Researcher: An arginine sits beside a proline on a helix of our target, a bacterial ester cyclase. The target sequence is: MRTFHALTLQPNFRNAGKICFHPIAALGTQGDDMKSAREVVLAWIDALNNRDAEAIAVLCHEDVVNLQMPIGDPSIGRPAMLEHFPRLFNAFPDCRVRSLQLLEDNEWAILEWELTGTWQGMFFGHQPNGHSIKVRGCEIFQVANGMIKSQRGYWDKATWFGQLGIPLE

The starting design is an 84-residue minibinder: MILTLEIVDKDGKLLVESDADITVRPLPGGRAYLKATTEDSVYLIFIDQVSPTLLKVEVLRKKKDPTSKWEDAIVKGFVELEEV

This is the structural model for those sequences.
Amino acid sequence: MRTFHALTLQPNFRNAGKICFHPIAALGTQGDDMKSAREVVLAWIDALNNRDAEAIAVLCHEDVVNLQMPIGDPSIGRPAMLEHFPRLFNAFPDCRVRSLQLLEDNEWAILEWELTGTWQGMFFGHQPNGHSIKVRGCEIFQVANGMIKSQRGYWDKATWFGQLGIPLE
Amino acid sequence: MILTLEIVDKDGKLLVESDADITVRPLPGGRAYLKATTEDSVYLIFIDQVSPTLLKVEVLRKKKDPTSKWEDAIVKGFVELEEV
């Protein structure tokens, strides 16, 4: 018996028998293969601005490594990404990331970003106080085969936590 | 849409058999994933076509219990497409 497959037109998996996927017409776009690092980062920005953690996870390799330098411990794999981003969205439900600069070199993209939001949910074990943030940072993406293989965030923890009134600990 | 979700590991062992509300979520660039919601769990099924005859598949589960987290993949591997 085969693993779970796409149900684009199949109402009952028990009767499918085999996964049948048309390789030439795969979901009907020519842009599926070899998406540039810039294009993937633009999709990542859109997913974040819609607070869609599932869309972010789909942009990532299954073994993605997300290292936010001020935090120190990497998030590895799609499950970790699906836990990580909802924490941000719950804390700042109106968050917005704005691209200040987006640079590309082959599989690499560098995004200088500005993040805004209002603190309304638990963040790093601290209760919200309704303060706003406006924080700049730099995200380095490595995109392989049209998907994010690694993501490194460089931002000033003292600025972000200082705007919120949280100790740096 | 309510369908029967069956998930089988590489050895043919049945891991999940449940009625599920299954949605196909299209994404930019011709990508998509499936979201299957059963009585007690949510499943995300990521399918990447890596060649004309090869898919990479990852299935993630989260139980609906409020303390549950996204589990490590219950299925992770490659599926060969057969010619029709």

How is each swap judged?

Modeller: Against the baseline, meaning the best design so far. Every structure and outcome here is computed, with nothing measured in an experiment.

Researcher: The first round is D72E, at a binder loop aspartate that grazes target Pro79. Does predicted binding get worse or better?

Modeller: Most likely neither, so the baseline stays. Glu72 has no lasting contact, though the binder shifts and picks up target Leu9 and Phe21 elsewhere. This loop position seems peripheral.

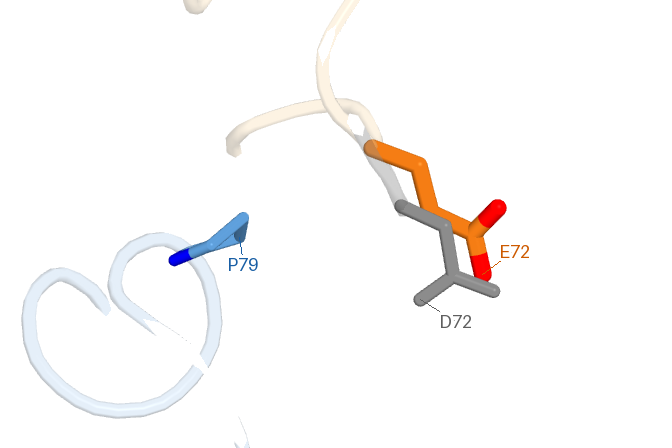
D72E near target Pro79, with the old side chain gray, the new one orange and target residues blue. Throughout, dashed lines are the polar contacts of just the one model drawn; a bond that most other predictions lack is treated as absent in the text.

Researcher: Binder Asp48, on strand 4, forms a salt bridge with target Arg78 and rests against Met147. What would you anticipate from D48E?

Modeller: A predicted improvement, and it becomes the baseline. Yet Glu48 loses the bridge and only brushes Met147, while the binder moves and its Arg25 gives up a bridge to target Glu54. The contacts don't explain the gain.

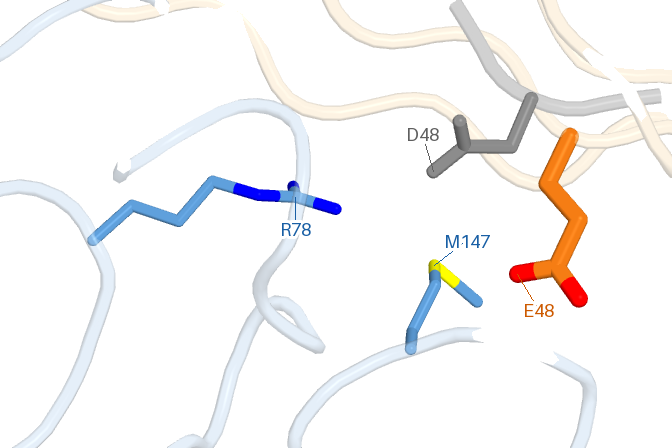
D48E with target Arg78 and Met147.

Researcher: Next come V8F, L15Q and K76Y. Binder Val8 and Leu15, on strands 1 and 2, have no regular partners; Lys76, on strand 6, lies against target Glu62 and pairs with Asp63. What's the outcome?

Modeller: A large reduction in predicted binding, so these are dropped. In a shifted pose, Phe8 skims target His5, Ala6 and Thr8, Gln15 stays free, and Tyr76 hydrogen-bonds to Glu62. Removing a positive charge from an acidic patch may hurt, but no swap is isolated.

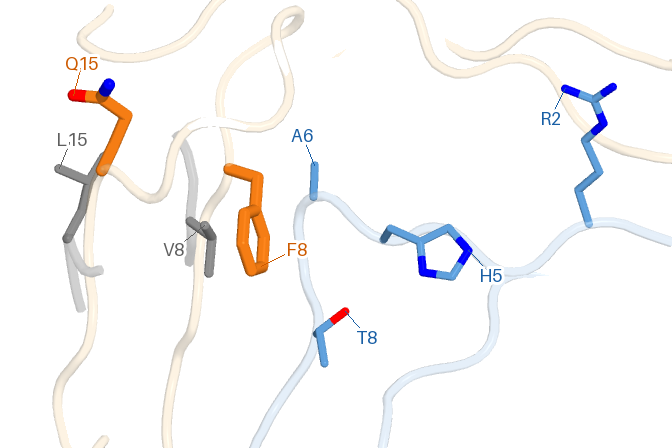
V8F and L15Q with target Arg2, His5, Ala6 and Thr8.

Researcher: Binder Ile22, on strand 2, grazes target Leu9; Lys56, on strand 5, bridges to target Glu62; and loop residue Glu82 brushes target Lys18. Worse or better with I22F, K56M and E82Q?

Modeller: Far worse, by prediction, and the baseline holds. Phe22 settles against Leu9, but Met56 hardly reaches Glu62 and Gln82 loses contact. As the binder moves, its Lys76 also parts from target Asp63. Lost charge pairing is again plausible, though any of these swaps could contribute.

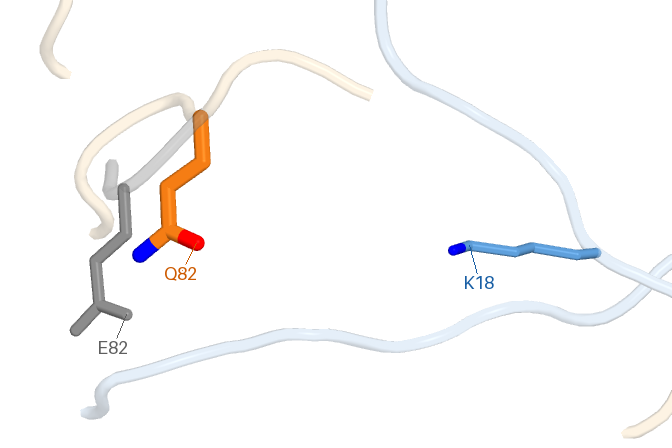
E82Q with target Lys18.

Researcher: What would you expect from V75I, at a strand 6 valine with no consistent target contact?

Modeller: Essentially no predicted change, so it isn't kept. The pose shifts, but Ile75 finds no partner either, which probably leaves its extra carbon little to do.

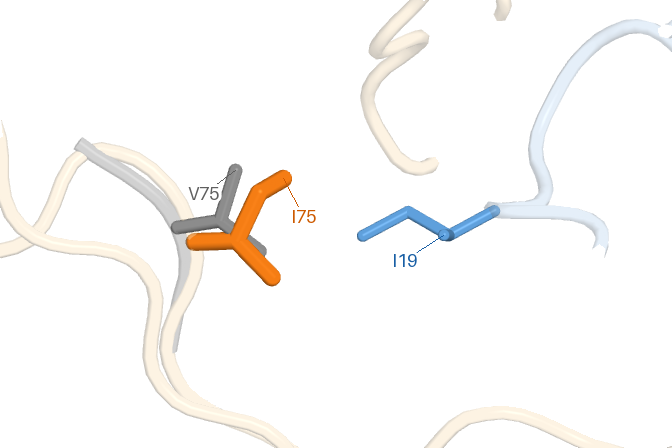
V75I near target Ile19, with the old binder laid onto the new pose.

Researcher: Now Y33L, I45W and E83Y. Binder Tyr33, on strand 3, hydrogen-bonds to target Glu54 and leans on Val58. Binder Ile45, on strand 4, and Glu83, in a loop, are unengaged. What's the result?

Modeller: No meaningful shift in modelled binding, and none is carried forward. Leu33 keeps Val58 without the hydrogen bond, Trp45 stays unengaged, and Tyr83 grazes target Phe21. The hydrogen bond may be dispensable, or offset by a new bridge from binder Arg25 to target Asp52.

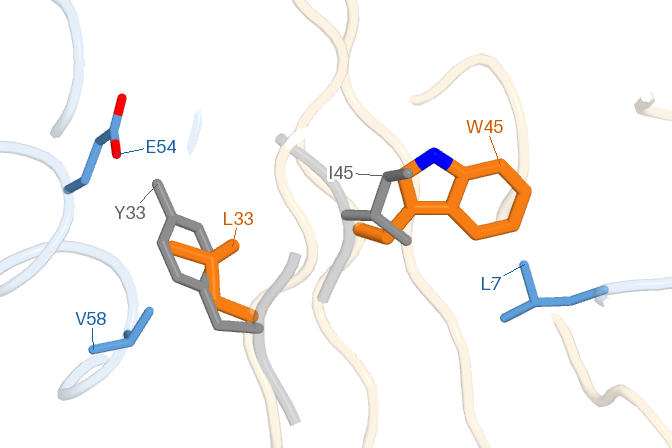
Y33L and I45W with target Leu7, Glu54 and Val58.

Researcher: Binder Leu60, on strand 5, nestles against target Arg78 and Pro79. Is binding worse or better with L60F?

Modeller: Far worse is the prediction, so leucine stays. The binder can no longer be placed reliably, leaving no new contacts to read. I infer that the rigid ring is too bulky against this helix.

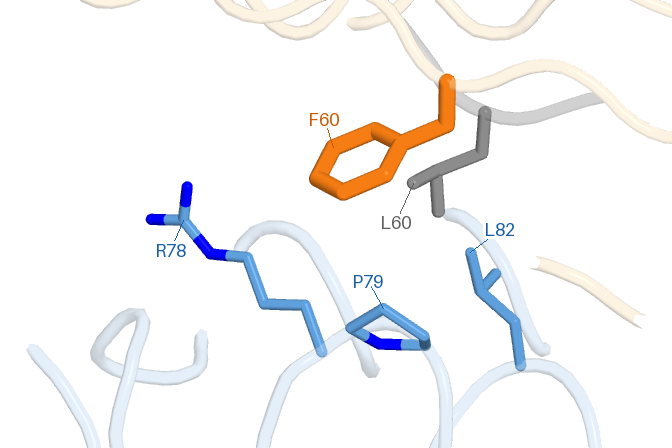
L60F with target Arg78, Pro79 and Leu82.

Researcher: Binder Leu3, on strand 1, only skims target Leu9 in the baseline. What do you anticipate for L3A?

Modeller: An improvement in computed binding, giving a new baseline. Ala3 has no stable contact, but the binder repositions: its Arg31 forms a backbone hydrogen bond with target Gly28, and its Gln49 hydrogen-bonds to target Gln30. A smaller side chain may allow that seating.

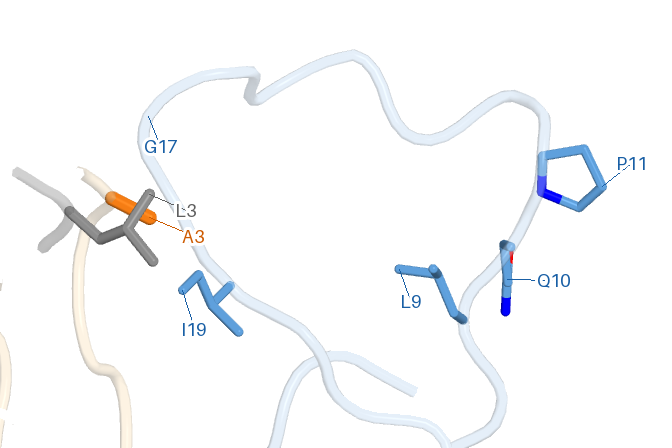
L3A with target Leu9, Gln10, Pro11, Gly17 and Ile19.

Researcher: L60F comes up again on this baseline, where Leu60 still sits against target Arg78 and Pro79. What's the outcome?

Modeller: A large predicted reduction, again without a trustworthy pose, and it is discarded. The repeat suggests a local problem of fit that L3A doesn't relieve.

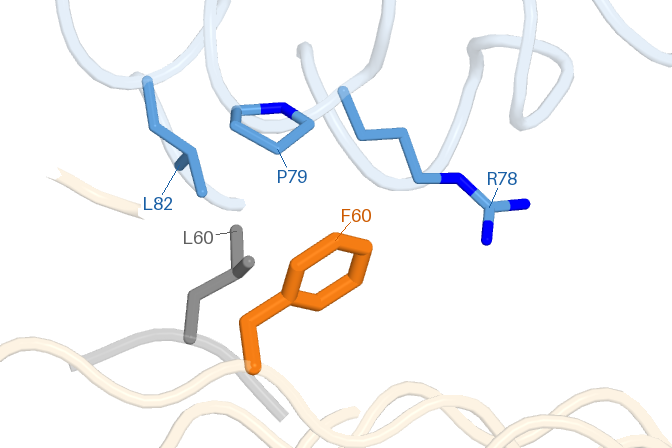
L60F in the Ala3 design, with target Arg78, Pro79 and Leu82.

Researcher: Binder Leu55, on strand 5, contacts target Pro23. Worse or better with L55A?

Modeller: Neither, the prediction says, so Leu55 remains. Alanine loses the proline contact, which suggests that this nonpolar patch contributes little.

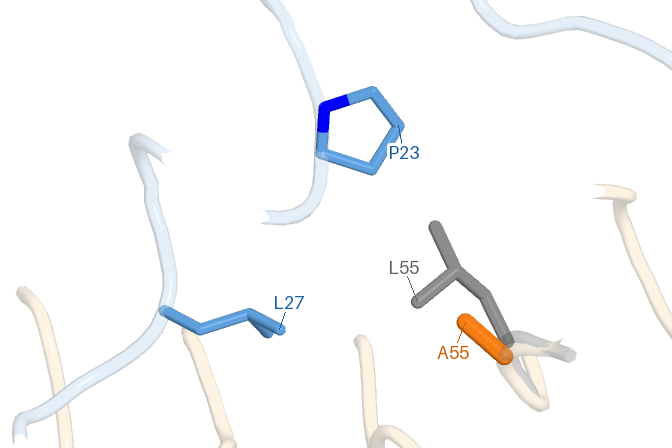
L55A with target Pro23 and Leu27.

Researcher: Binder loop residue Gly30 skims the target from Leu27 to Gln30; Val79, on strand 6, rests on target His5 and Ala6; and terminal Val84 is free. What would G30N, V79S and V84L do?

Modeller: Essentially nothing to predicted binding, and the baseline stands. Asn30 brushes target Asp32, Leu84 brushes target His22, and Ser79 holds no contact. The backbone bond to target Gly28 also goes as the pose shifts. These effects may be small or may cancel.

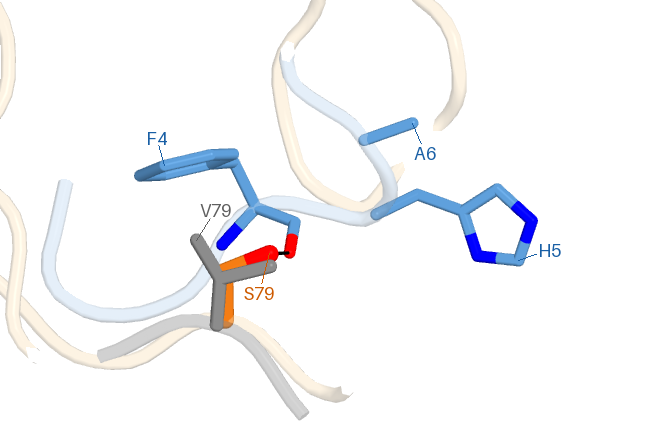
V79S with target Phe4, His5 and Ala6.

Researcher: Then Y33F, K56R and V79S. Binder Tyr33 hydrogen-bonds to target Glu54 and touches Val58, Lys56 now lies on target Glu62 without a bridge, and Val79 meets target His5 and Ala6. What's the binding outcome?

Modeller: A predicted improvement, and all three join the baseline. In the adjusted pose, Phe33 keeps Val58, Arg56 forms a salt bridge with Glu62, and Ser79 hydrogen-bonds to the backbone of His5. Arginine's longer reach may suit that acidic loop, but credit can't be assigned to one swap.

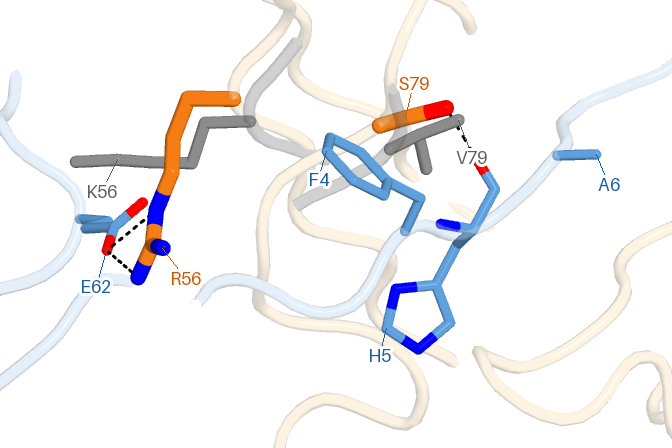
V79S and K56R with target Phe4, His5, Ala6 and Glu62.

Researcher: Binder loop residue Glu71 just reaches target Pro79. Does E71Q make things worse or better?

Modeller: Neither is expected, so it isn't adopted. Gln71 grazes the same proline, while binder Ile45 gains contact with target Leu7. The negative charge appears unimportant here.

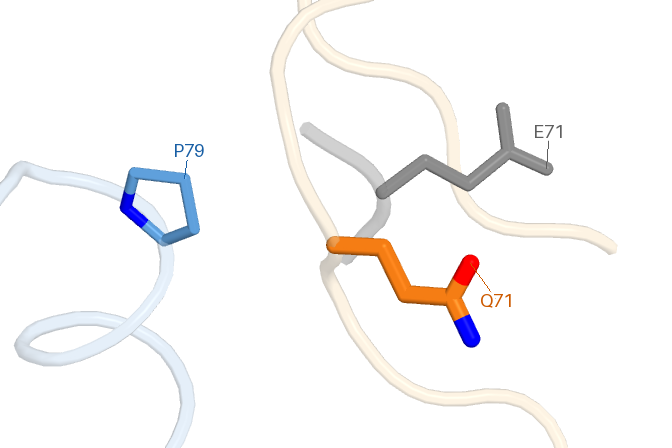
E71Q with target Pro79.

Researcher: What would you anticipate from L60Q, E71R and V75I? Binder Leu60 lies against target Arg78 and Pro79, Glu71 skims that proline, and Val75 now rests on target His5.

Modeller: A steep predicted decline, so the baseline is unchanged. No dependable pose emerges. A polar amide replacing leucine's nonpolar contact is my main suspect, but Arg71 isn't tested alone, and V75I was neutral only in an earlier pose.

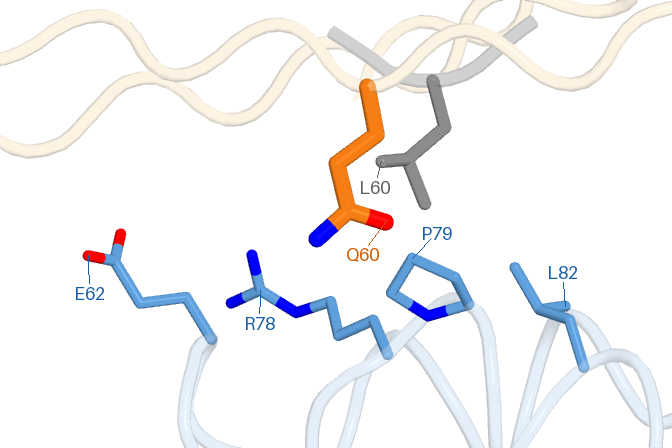
L60Q with target Glu62, Arg78, Pro79 and Leu82, the variant laid onto the earlier design's pose.

Researcher: And the outcome of L60V, at that same leucine against target Arg78 and Pro79?

Modeller: No meaningful shift in predicted binding, so Leu60 stays. Val60 keeps Pro79 but loses Arg78, and contacts appear elsewhere with target Gln10, Ala26 and Asp33. The position seems to accept a smaller aliphatic side chain more readily than an aromatic or, possibly, a polar one.

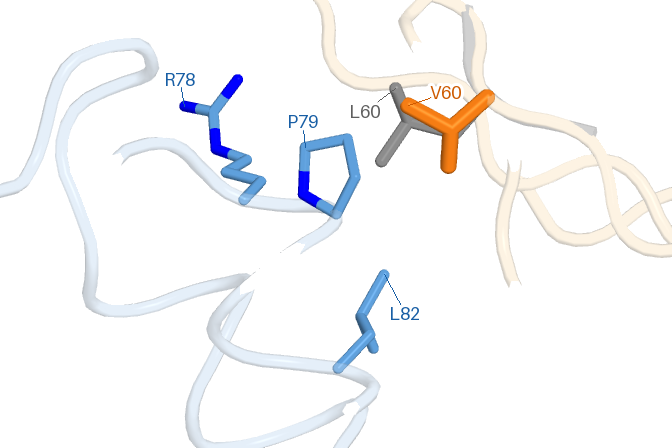
L60V with target Arg78, Pro79 and Leu82.

Researcher: Which design comes out best overall?

Modeller: The one carrying L3A, Y33F, D48E, K56R and V79S, predicted to bind far better than the start: MIATLEIVDKDGKLLVESDADITVRPLPGGRAFLKATTEDSVYLIFIEQVSPTLLRVEVLRKKKDPTSKWEDAIVKGFSELEEV

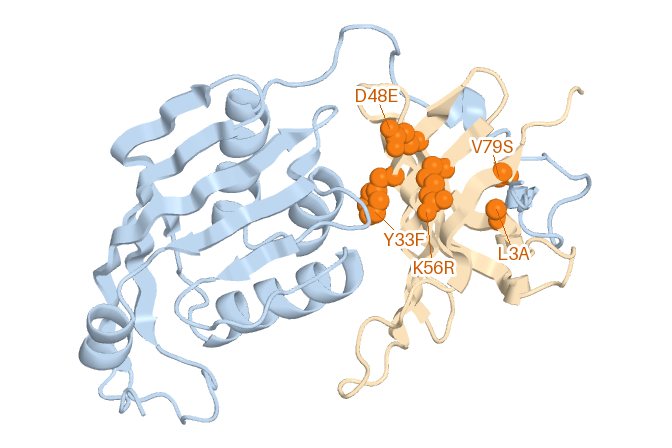
The final complex, with the target pale blue, the binder pale orange and side chains that differ from the start as orange spheres.

Researcher: So what does this target want from a binder?

Modeller: The predictions favor a nonpolar face against its helices. Binder Phe33, Leu44 and Phe46 cover the area around target Val58, Arg78 and Leu82, while binder Leu60 and Trp70 meet target Pro79. Of those binder positions, only 33 and 60 were varied. Position 33 can do without a hydroxyl, and 60 does best with leucine or valine.

They also favor complementary charges: binder Arg56 and Lys76 at target Glu62 and Asp63, along with the untested pairs of binder Lys35 with target Glu54 and binder Glu58 with target Arg78.

Backbone hydrogen bonds extend the modelled interface, joining binder strand 1 to target Thr8, Gln10 and Asn12, strand 6 to target His5, and the turn around binder Gly30 to target Gly28 and Thr29. Small Ala3, which ends up against target Gln10 and Pro11, suits this arrangement, and Glu48 is favored for reasons that remain unclear. Avoid phenylalanine at binder position 60, and be wary of a polar residue there or of removing the positive charges at 56 and 76, though those cautions rest on combined swaps.